The target is a bacterial hydrogenase nickel incorporation protein.

Target sequence: MHEASLMDSLMFAINQSARAHGAKRVKWVRVRIGAHCHLSAAHLQHHYDEAAAGTVAEGAQLEIIQDDNETSPHADIVVLDSLEIETD

Starting nanobody, numbered sequentially along the chain: EVQLVESGGGLVQAGGSLRLSCVASGIIVEDAILAWYRQPPGNERDWVATISRVLISYADSVKGRFTVSRDNAKNTLYLQMNSLEPEDTATYYCWDYKFDIWGQGTLVTVSS

This is the structural model for those sequences.
């Protein structure tokens, strides 16, 4: 797993979703980790905290779902499932 | 030189389906961070979906109706659009994050 590429694409996707809703801040983010990603929740959380600092996603709660379906077409990737925003 | 070429747009009735293609050259689609955007008539470009080697994400307005995918052998990105609504009428673009390159766009018109 290329963690830097994951954080780039995750932060880009979060920012685009927040912009689409007119958000000033992201409160909560749900990601789903595919069965074959070989990525621990603790490791993802740590990299997320670093990547989100100074962005609209700073301080957002990160909900991580480990998907154990090895035959899923999404088994090799992380899915940005949903997020909750604050508007001003 | 990086180039993205969209195709597959057209006129479709509400409730219908359409698949858009974005053929890439100069980048490897499997390794790229790519996105679909759309620009409704008279409006700004809106983000639709993102795909990378390790992540997929959709705008709430299309979630459950649109599916992004890729064919690495053809170096092509797809957008499968189902349950189309008149509000989906727009010019659809693919976009590459690394080089900030856009395709020329393909027009989708959804009639009621």
């Amino acid at each position: 797993m290329h963690e830097a590429s994951l954080m780039d694409s995750l932060m880009f996707a979060i920012n685009q979703s927040a912009r689409a809703h007119g958000a000033k801040r992201v409160k909560w983010v749900r990601v789903r980790i595919g069965a074959h990603c070989h990525l621990s929740a603790a490791h993802l959380q740590h990299h997320y905290d670093e990547a989100a600092a100074g962005t609209v996603a700073e301080g957002a709660q990160l909900e991580i779902i480990q998907d154990d379906n090895e035959t899923s077409p999404h088994a090799d990737i992380v899915v940005l499932d949903s997020l909750e925003i604050e508007t001003d | 030189e990086v180039q993205l070429v969209e195709s597959g747009g057209g006129l479709v009735q509400a409730g219908g389906s359409l698949r858009l293609s974005c053929v890439a050259s100069g980048i490897i689609v499997e390794d790229a961070i790519l996105a679909w955007y759309r620009q409704p008539p008279g409006n700004e470009r809106d983000w639709v979906a993102t795909i990378s080697r390790v992540l997929i994400s959709y705008a709430d307005s299309v979630k459950g109706r649109f599916t992004v995918s890729r064919d690495n052998a053809k170096n092509t990105l797809y957008l499968q659009m189902n349950s189309l609504e008149p509000e989906d009428t727009a010019t659809y673009y693919c976009w590459d994050y690394k080089f900030d390159i856009w395709g020329q766009g393909t027009l989708v018109t959804v009639s009621s």

All structures and binding effects described here are computed rather than measured, and they may be mistaken.

The first design carries L55D in CDR2, which is predicted to make the binder hold the target less tightly. The substitution trades a hydrophobic side chain for a charged one. Neither this design nor the starting nanobody adopts a reliable binding geometry, so contacts cannot explain the difference. The starting sequence remains the parent.

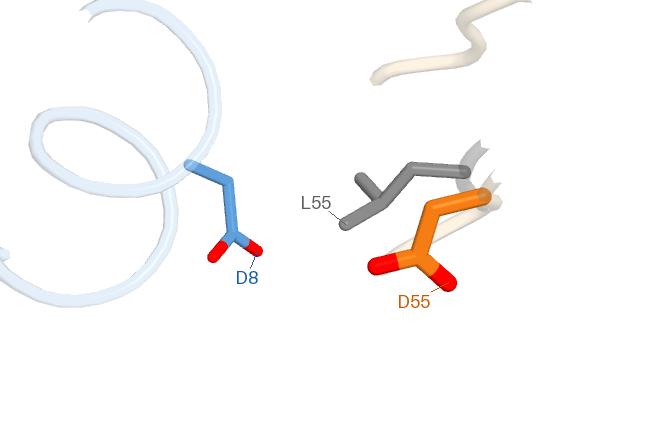
L55D near target Asp8, with the old binder laid onto the new pose and the old side chain in gray, the new one in orange and target residues in blue. Each close-up shows one of several predicted models, with close polar atoms joined by dashes; only those that persist from model to model count as bonds in the text.

Introducing V54L, also in CDR2, greatly raises the predicted affinity. A defined complex now appears, in which binder Leu54 rests against target Leu6 and forms a backbone hydrogen bond with Val78 of a target strand. Leucine reaches farther than valine and branches farther from the backbone, which may help the loop settle between helix and strand. This design becomes the parent.

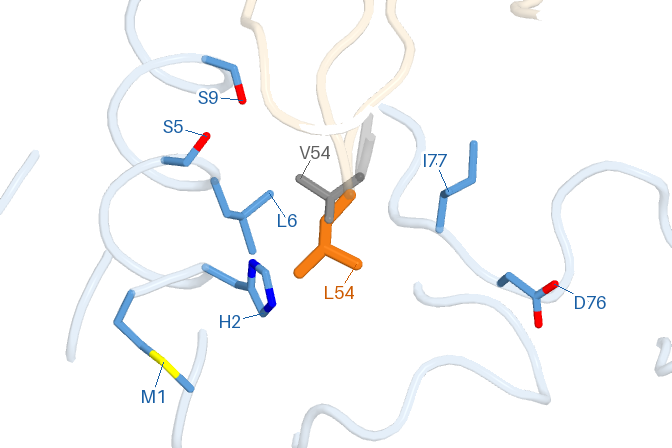
V54L with target Met1, His2, Ser5, Leu6, Ser9, Asp76 and Ile77.

With Y97H in CDR3, predicted binding weakens. Binder Tyr97 lies against Asp8 and Phe12 of the target helix, whereas histidine reaches only Phe12. The smaller, more polar ring probably covers this surface less well, and tyrosine is retained.

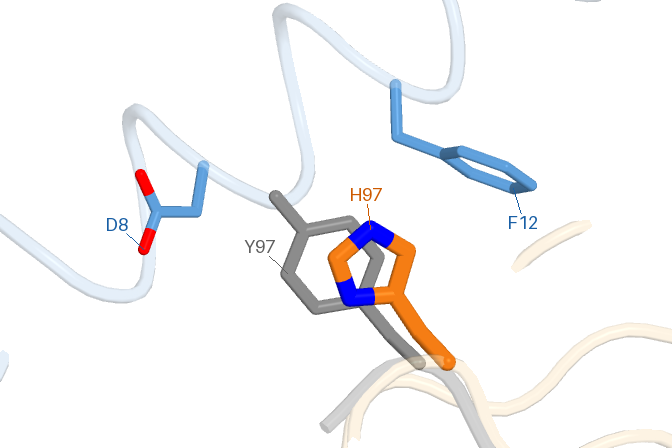
Y97H with target Asp8 and Phe12.

The CDR2 pair R53V/I56T is expected to make the binder stick much less tightly. In the parent, Arg53 touches target His2, while Ile56 meets target Ile77 and hydrogen-bonds through its backbone to Val78 and Leu80. The new design has no dependable placement on the target. Shortening one side chain and making the other polar may unsettle the loop, but their effects cannot be separated.

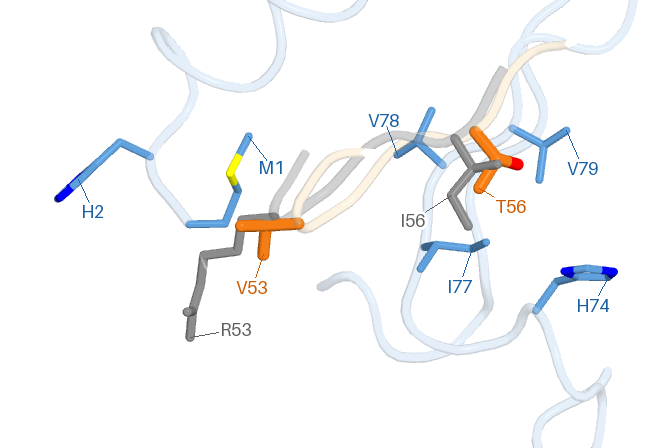
R53V/I56T with target Met1, His2, His74, Ile77, Val78 and Val79.

Introducing I33M/T50S, in CDR1 and CDR2 respectively, leaves the predicted affinity about the same. Binder residue 33 keeps its contact with target Ser9 and exchanges Asp8 for Phe12. Ser50 touches target Phe12 as threonine does, and binder Leu54 gains target His2. These conservative changes seem to redistribute contacts without improving the fit, and the parent is kept.

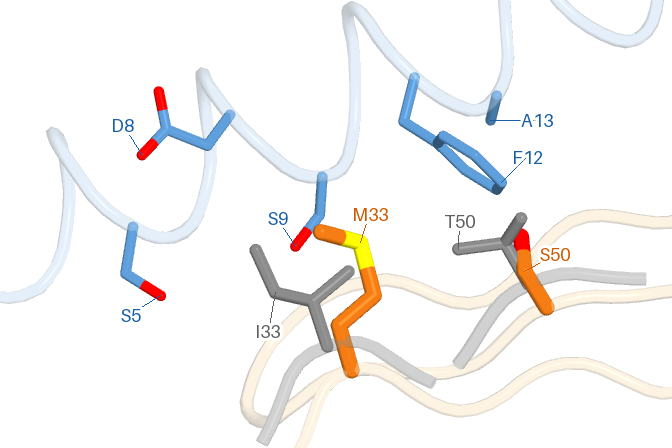
I33M/T50S with target Ser5, Asp8, Ser9, Phe12 and Ala13.

With R53Y/L55V, modelled binding weakens sharply, and the complex is no longer well defined. Besides the contact of Arg53 with target His2, the pair disturbs Leu55, which in the parent nestles among target Leu6, Ser9, Leu10 and Val78. Valine may be too short for this largely hydrophobic pocket, although the tyrosine could also be responsible.

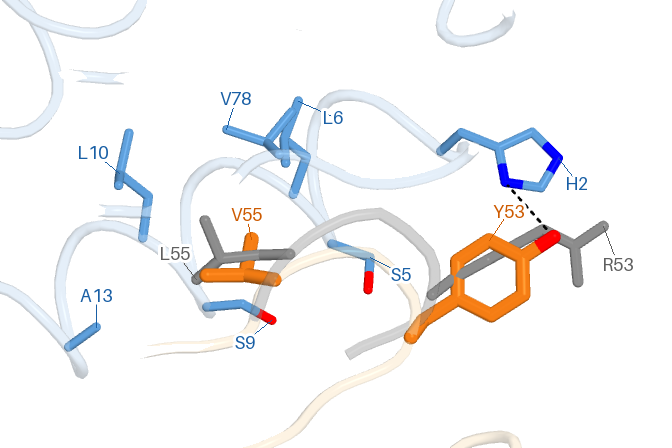
R53Y/L55V with target His2, Ser5, Leu6, Ser9, Leu10, Ala13 and Val78.

Put simply, L55R is predicted to loosen the binder's hold considerably. No convincing arrangement of the two proteins remains. Arginine is long enough to enter the space that Leu55 occupies, but burying its charge beside target Leu6, Leu10 and Val78 would probably be costly.

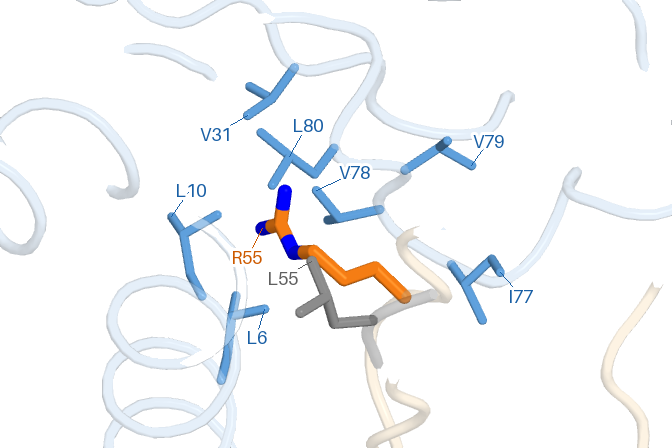
L55R laid onto the parent's pose, with target Leu6, Leu10, Val31 and Ile77 through Leu80.

Introducing L55S lowers the computed affinity by a large margin and leaves the binding mode uncertain. Serine is uncharged, but it is small and polar and would leave much of the leucine's pocket empty. Taken with the arginine result, this suggests that binder position 55 needs nonpolar bulk.

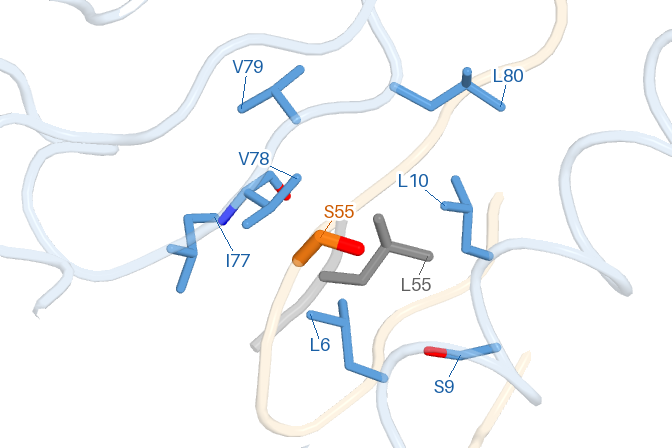
L55S laid onto the parent's pose, with target Leu6, Ser9, Leu10 and Ile77 through Leu80.

With W95Y in CDR3, predicted binding declines. Both tryptophan and tyrosine contact target Phe12, and binder Ala35 now touches that ring too, so no lost contact accounts for the result. The broader indole may simply cover Phe12 better, and the parent keeps Trp95.

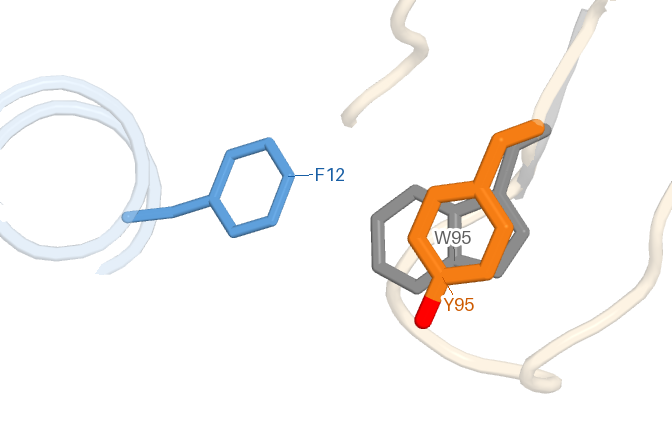
W95Y with target Phe12.

The pair D31N/I56T is expected to make the binder stick less tightly. Asp31 in CDR1 only grazes target Ser5, and asparagine makes no persistent contact. Binder Thr56 still meets target Ile77, but the backbone hydrogen bonds to Val78 and Leu80 disappear. Their loss is the likelier cause, although neither substitution is tested alone.

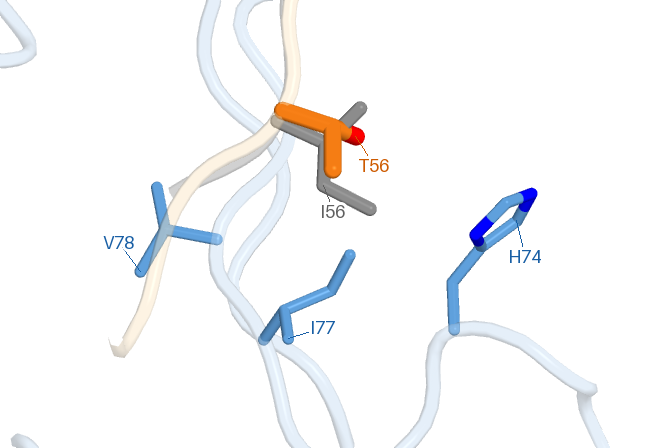
I56T with target His74, Ile77 and Val78.

Introducing L54I/L55Q sharply lowers the predicted affinity, and the binder can no longer be placed with confidence. Isoleucine adds a branch next to the backbone where Leu54 pairs with target Val78. Glutamine brings a polar amide to the pocket lined by target Leu6 and Leu10. The latter fits the pattern of polar residues at position 55, but either change could contribute.

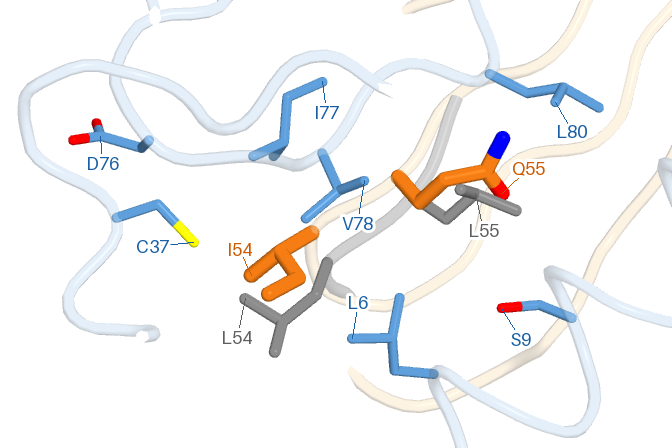
L54I/L55Q laid onto the parent's pose, with target Leu6, Ser9, Cys37, Asp76, Ile77, Val78 and Leu80.

With I56M, modelled binding holds steady. Like isoleucine, methionine lies against target Ile77 and preserves the backbone hydrogen bonds to Val78 and Leu80. The position appears to accept different hydrophobic shapes while that pairing survives. The parent, still carrying only V54L, is unchanged.

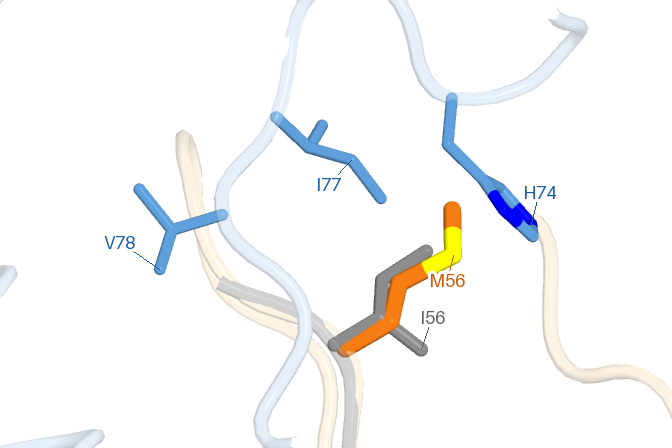
I56M with target His74, Ile77 and Val78.

Put simply, I33F/S57A is predicted to tighten the binder's hold. Where Ile33 meets target Asp8 and Ser9, Phe33 meets Ser9 and Phe12, while binder Thr50 loses its contact with Phe12. In CDR2, Ala57 touches target Leu80 as serine does, but without a polar hydroxyl. Either the aromatic contact or the more hydrophobic surface against Leu80 could explain the gain, and both substitutions pass into the new parent.

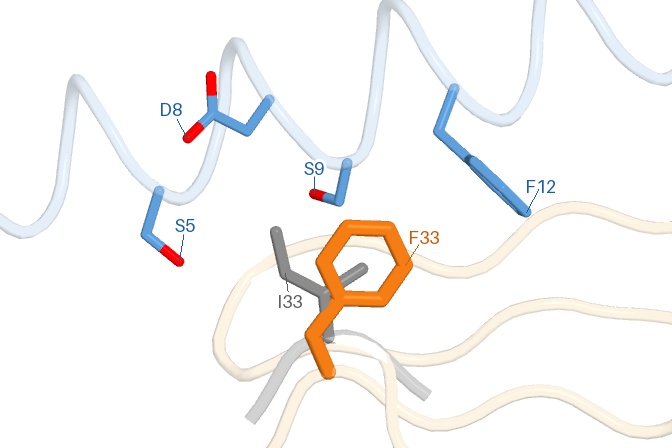
I33F with target Ser5, Asp8, Ser9 and Phe12.

Introducing L55F raises the predicted affinity. Phenylalanine keeps the leucine's contacts with target Leu6, Ser9, Leu10 and Val78 and extends to Ala13 and Leu80. Its binder neighbours adjust: Leu54 shifts from target Leu6 to His2, and Ile56 gains target His74. The larger nonpolar ring appears to fill the space between helix and strand more completely, and this design becomes the parent.

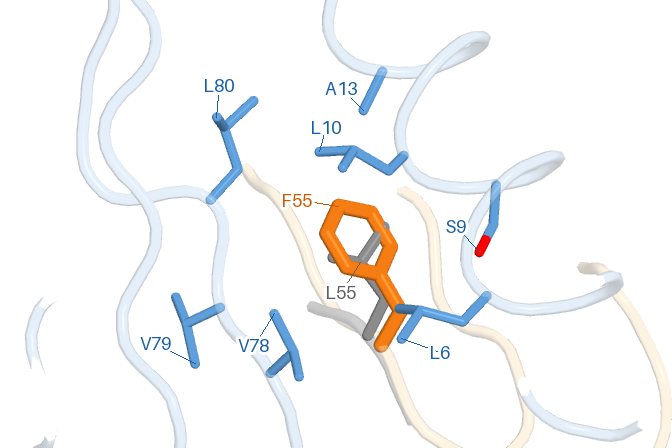
L55F with target Leu6, Ser9, Leu10, Ala13, Val78, Val79 and Leu80.

With L54V/W95M, computed binding weakens greatly, and no reliable complex is obtained. In the parent, Leu54 touches target His2 and bonds to the Val78 backbone, while Trp95 covers target Phe12. Both replacements are smaller, and earlier designs favor leucine and tryptophan at these positions, so both may contribute.

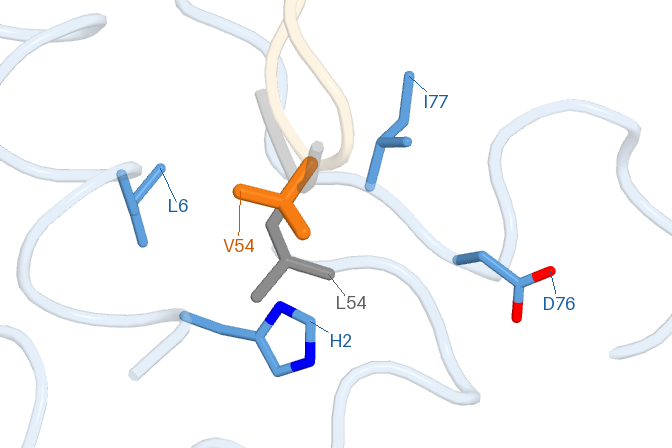
L54V with target His2, Leu6, Asp76 and Ile77.

The double reversion L54V/F55L is expected to make the binder stick far less tightly. Val54 keeps the backbone bond to target Val78 but touches Met1 and Leu6 in place of His2. Leu55 falls short of target Ala13 and Leu80, binder Ile56 loses target His74, and binder Thr50 regains target Phe12. The less complete filling of the pocket probably explains part of the drop. Valine likely adds to it, although its contacts do not show why.

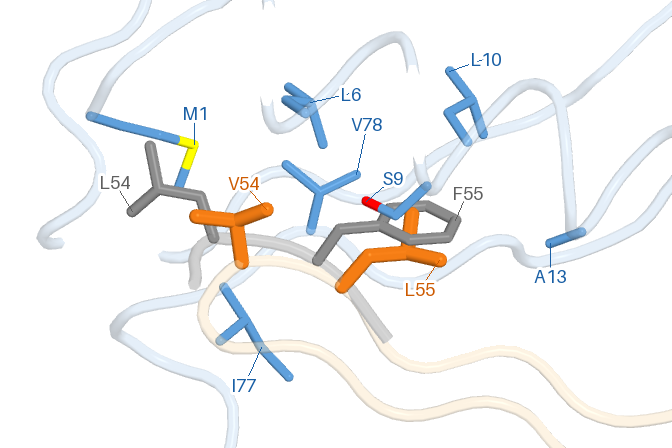
L54V/F55L with target Met1, Leu6, Ser9, Leu10, Ala13, Ile77 and Val78.

With F33I/I56L, predicted binding improves. The restored Ile33 touches target Asp8 and Ser9 but gives up Phe12, which binder Thr50 contacts again. Leu56 retains target His74 and Ile77 and the backbone bonds to Val78 and Leu80, while losing Val79. Framework Tyr37 of the binder also gains a hydrogen bond to target Gln16. This suggests a slightly different seating against the helix, although neither substitution can be credited alone. Both are kept.

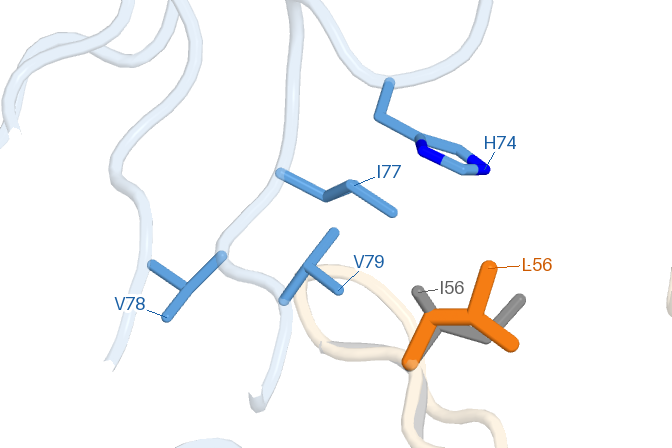
I56L with target His74, Ile77, Val78 and Val79.

This last design is the best overall and is predicted to bind far more strongly than the starting nanobody, through a confidently modelled interface. Its net changes, V54L/L55F/I56L/S57A, all lie in CDR2.

Final sequence: EVQLVESGGGLVQAGGSLRLSCVASGIIVEDAILAWYRQPPGNERDWVATISRLFLAYADSVKGRFTVSRDNAKNTLYLQMNSLEPEDTATYYCWDYKFDIWGQGTLVTVSS

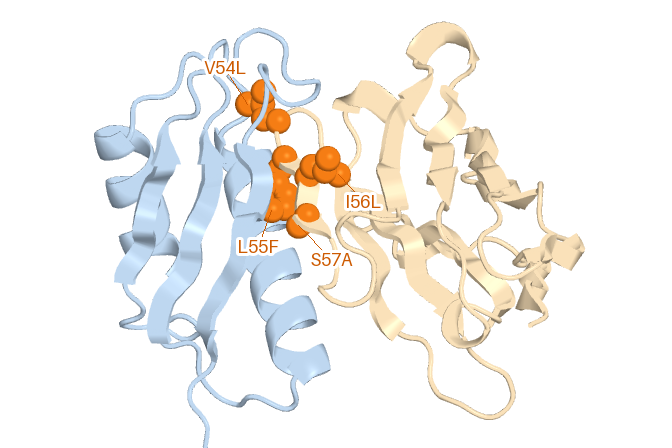
The final complex, with the target in pale blue, the binder in pale orange and side chains that differ from the start as orange spheres.

For this target, the predictions favor a hydrophobic CDR2 whose backbone pairs with the strand at Val78 and Leu80. Binder position 55 is central and is best served by phenylalanine, which spans target Leu6, Ser9, Leu10, Ala13, Val78 and Leu80. Leucine is preferred at 54. Position 56 suits a sizeable nonpolar side chain against target Ile77, and alanine at 57 fits beside target Leu80.

Along the target helix, the predictions favor the large aromatics Trp95 and Tyr97 against Phe12, while binder position 33 appears to tolerate several hydrophobic residues. In the final model, binder Trp47 lies against target Ala13, Gln16 and Ser17. Hydrogen bonds link binder Tyr37, Ser52, Asp60 and Lys63 to target Gln16, Ser9, His21 and the Asp81 backbone, respectively, although these binder residues are never varied.

The predictions disfavor charged or polar residues at binder position 55, valine at 54, and smaller rings at 95 and 97. Threonine at 56 and replacements of Arg53 also warrant caution, though they appear only alongside other substitutions.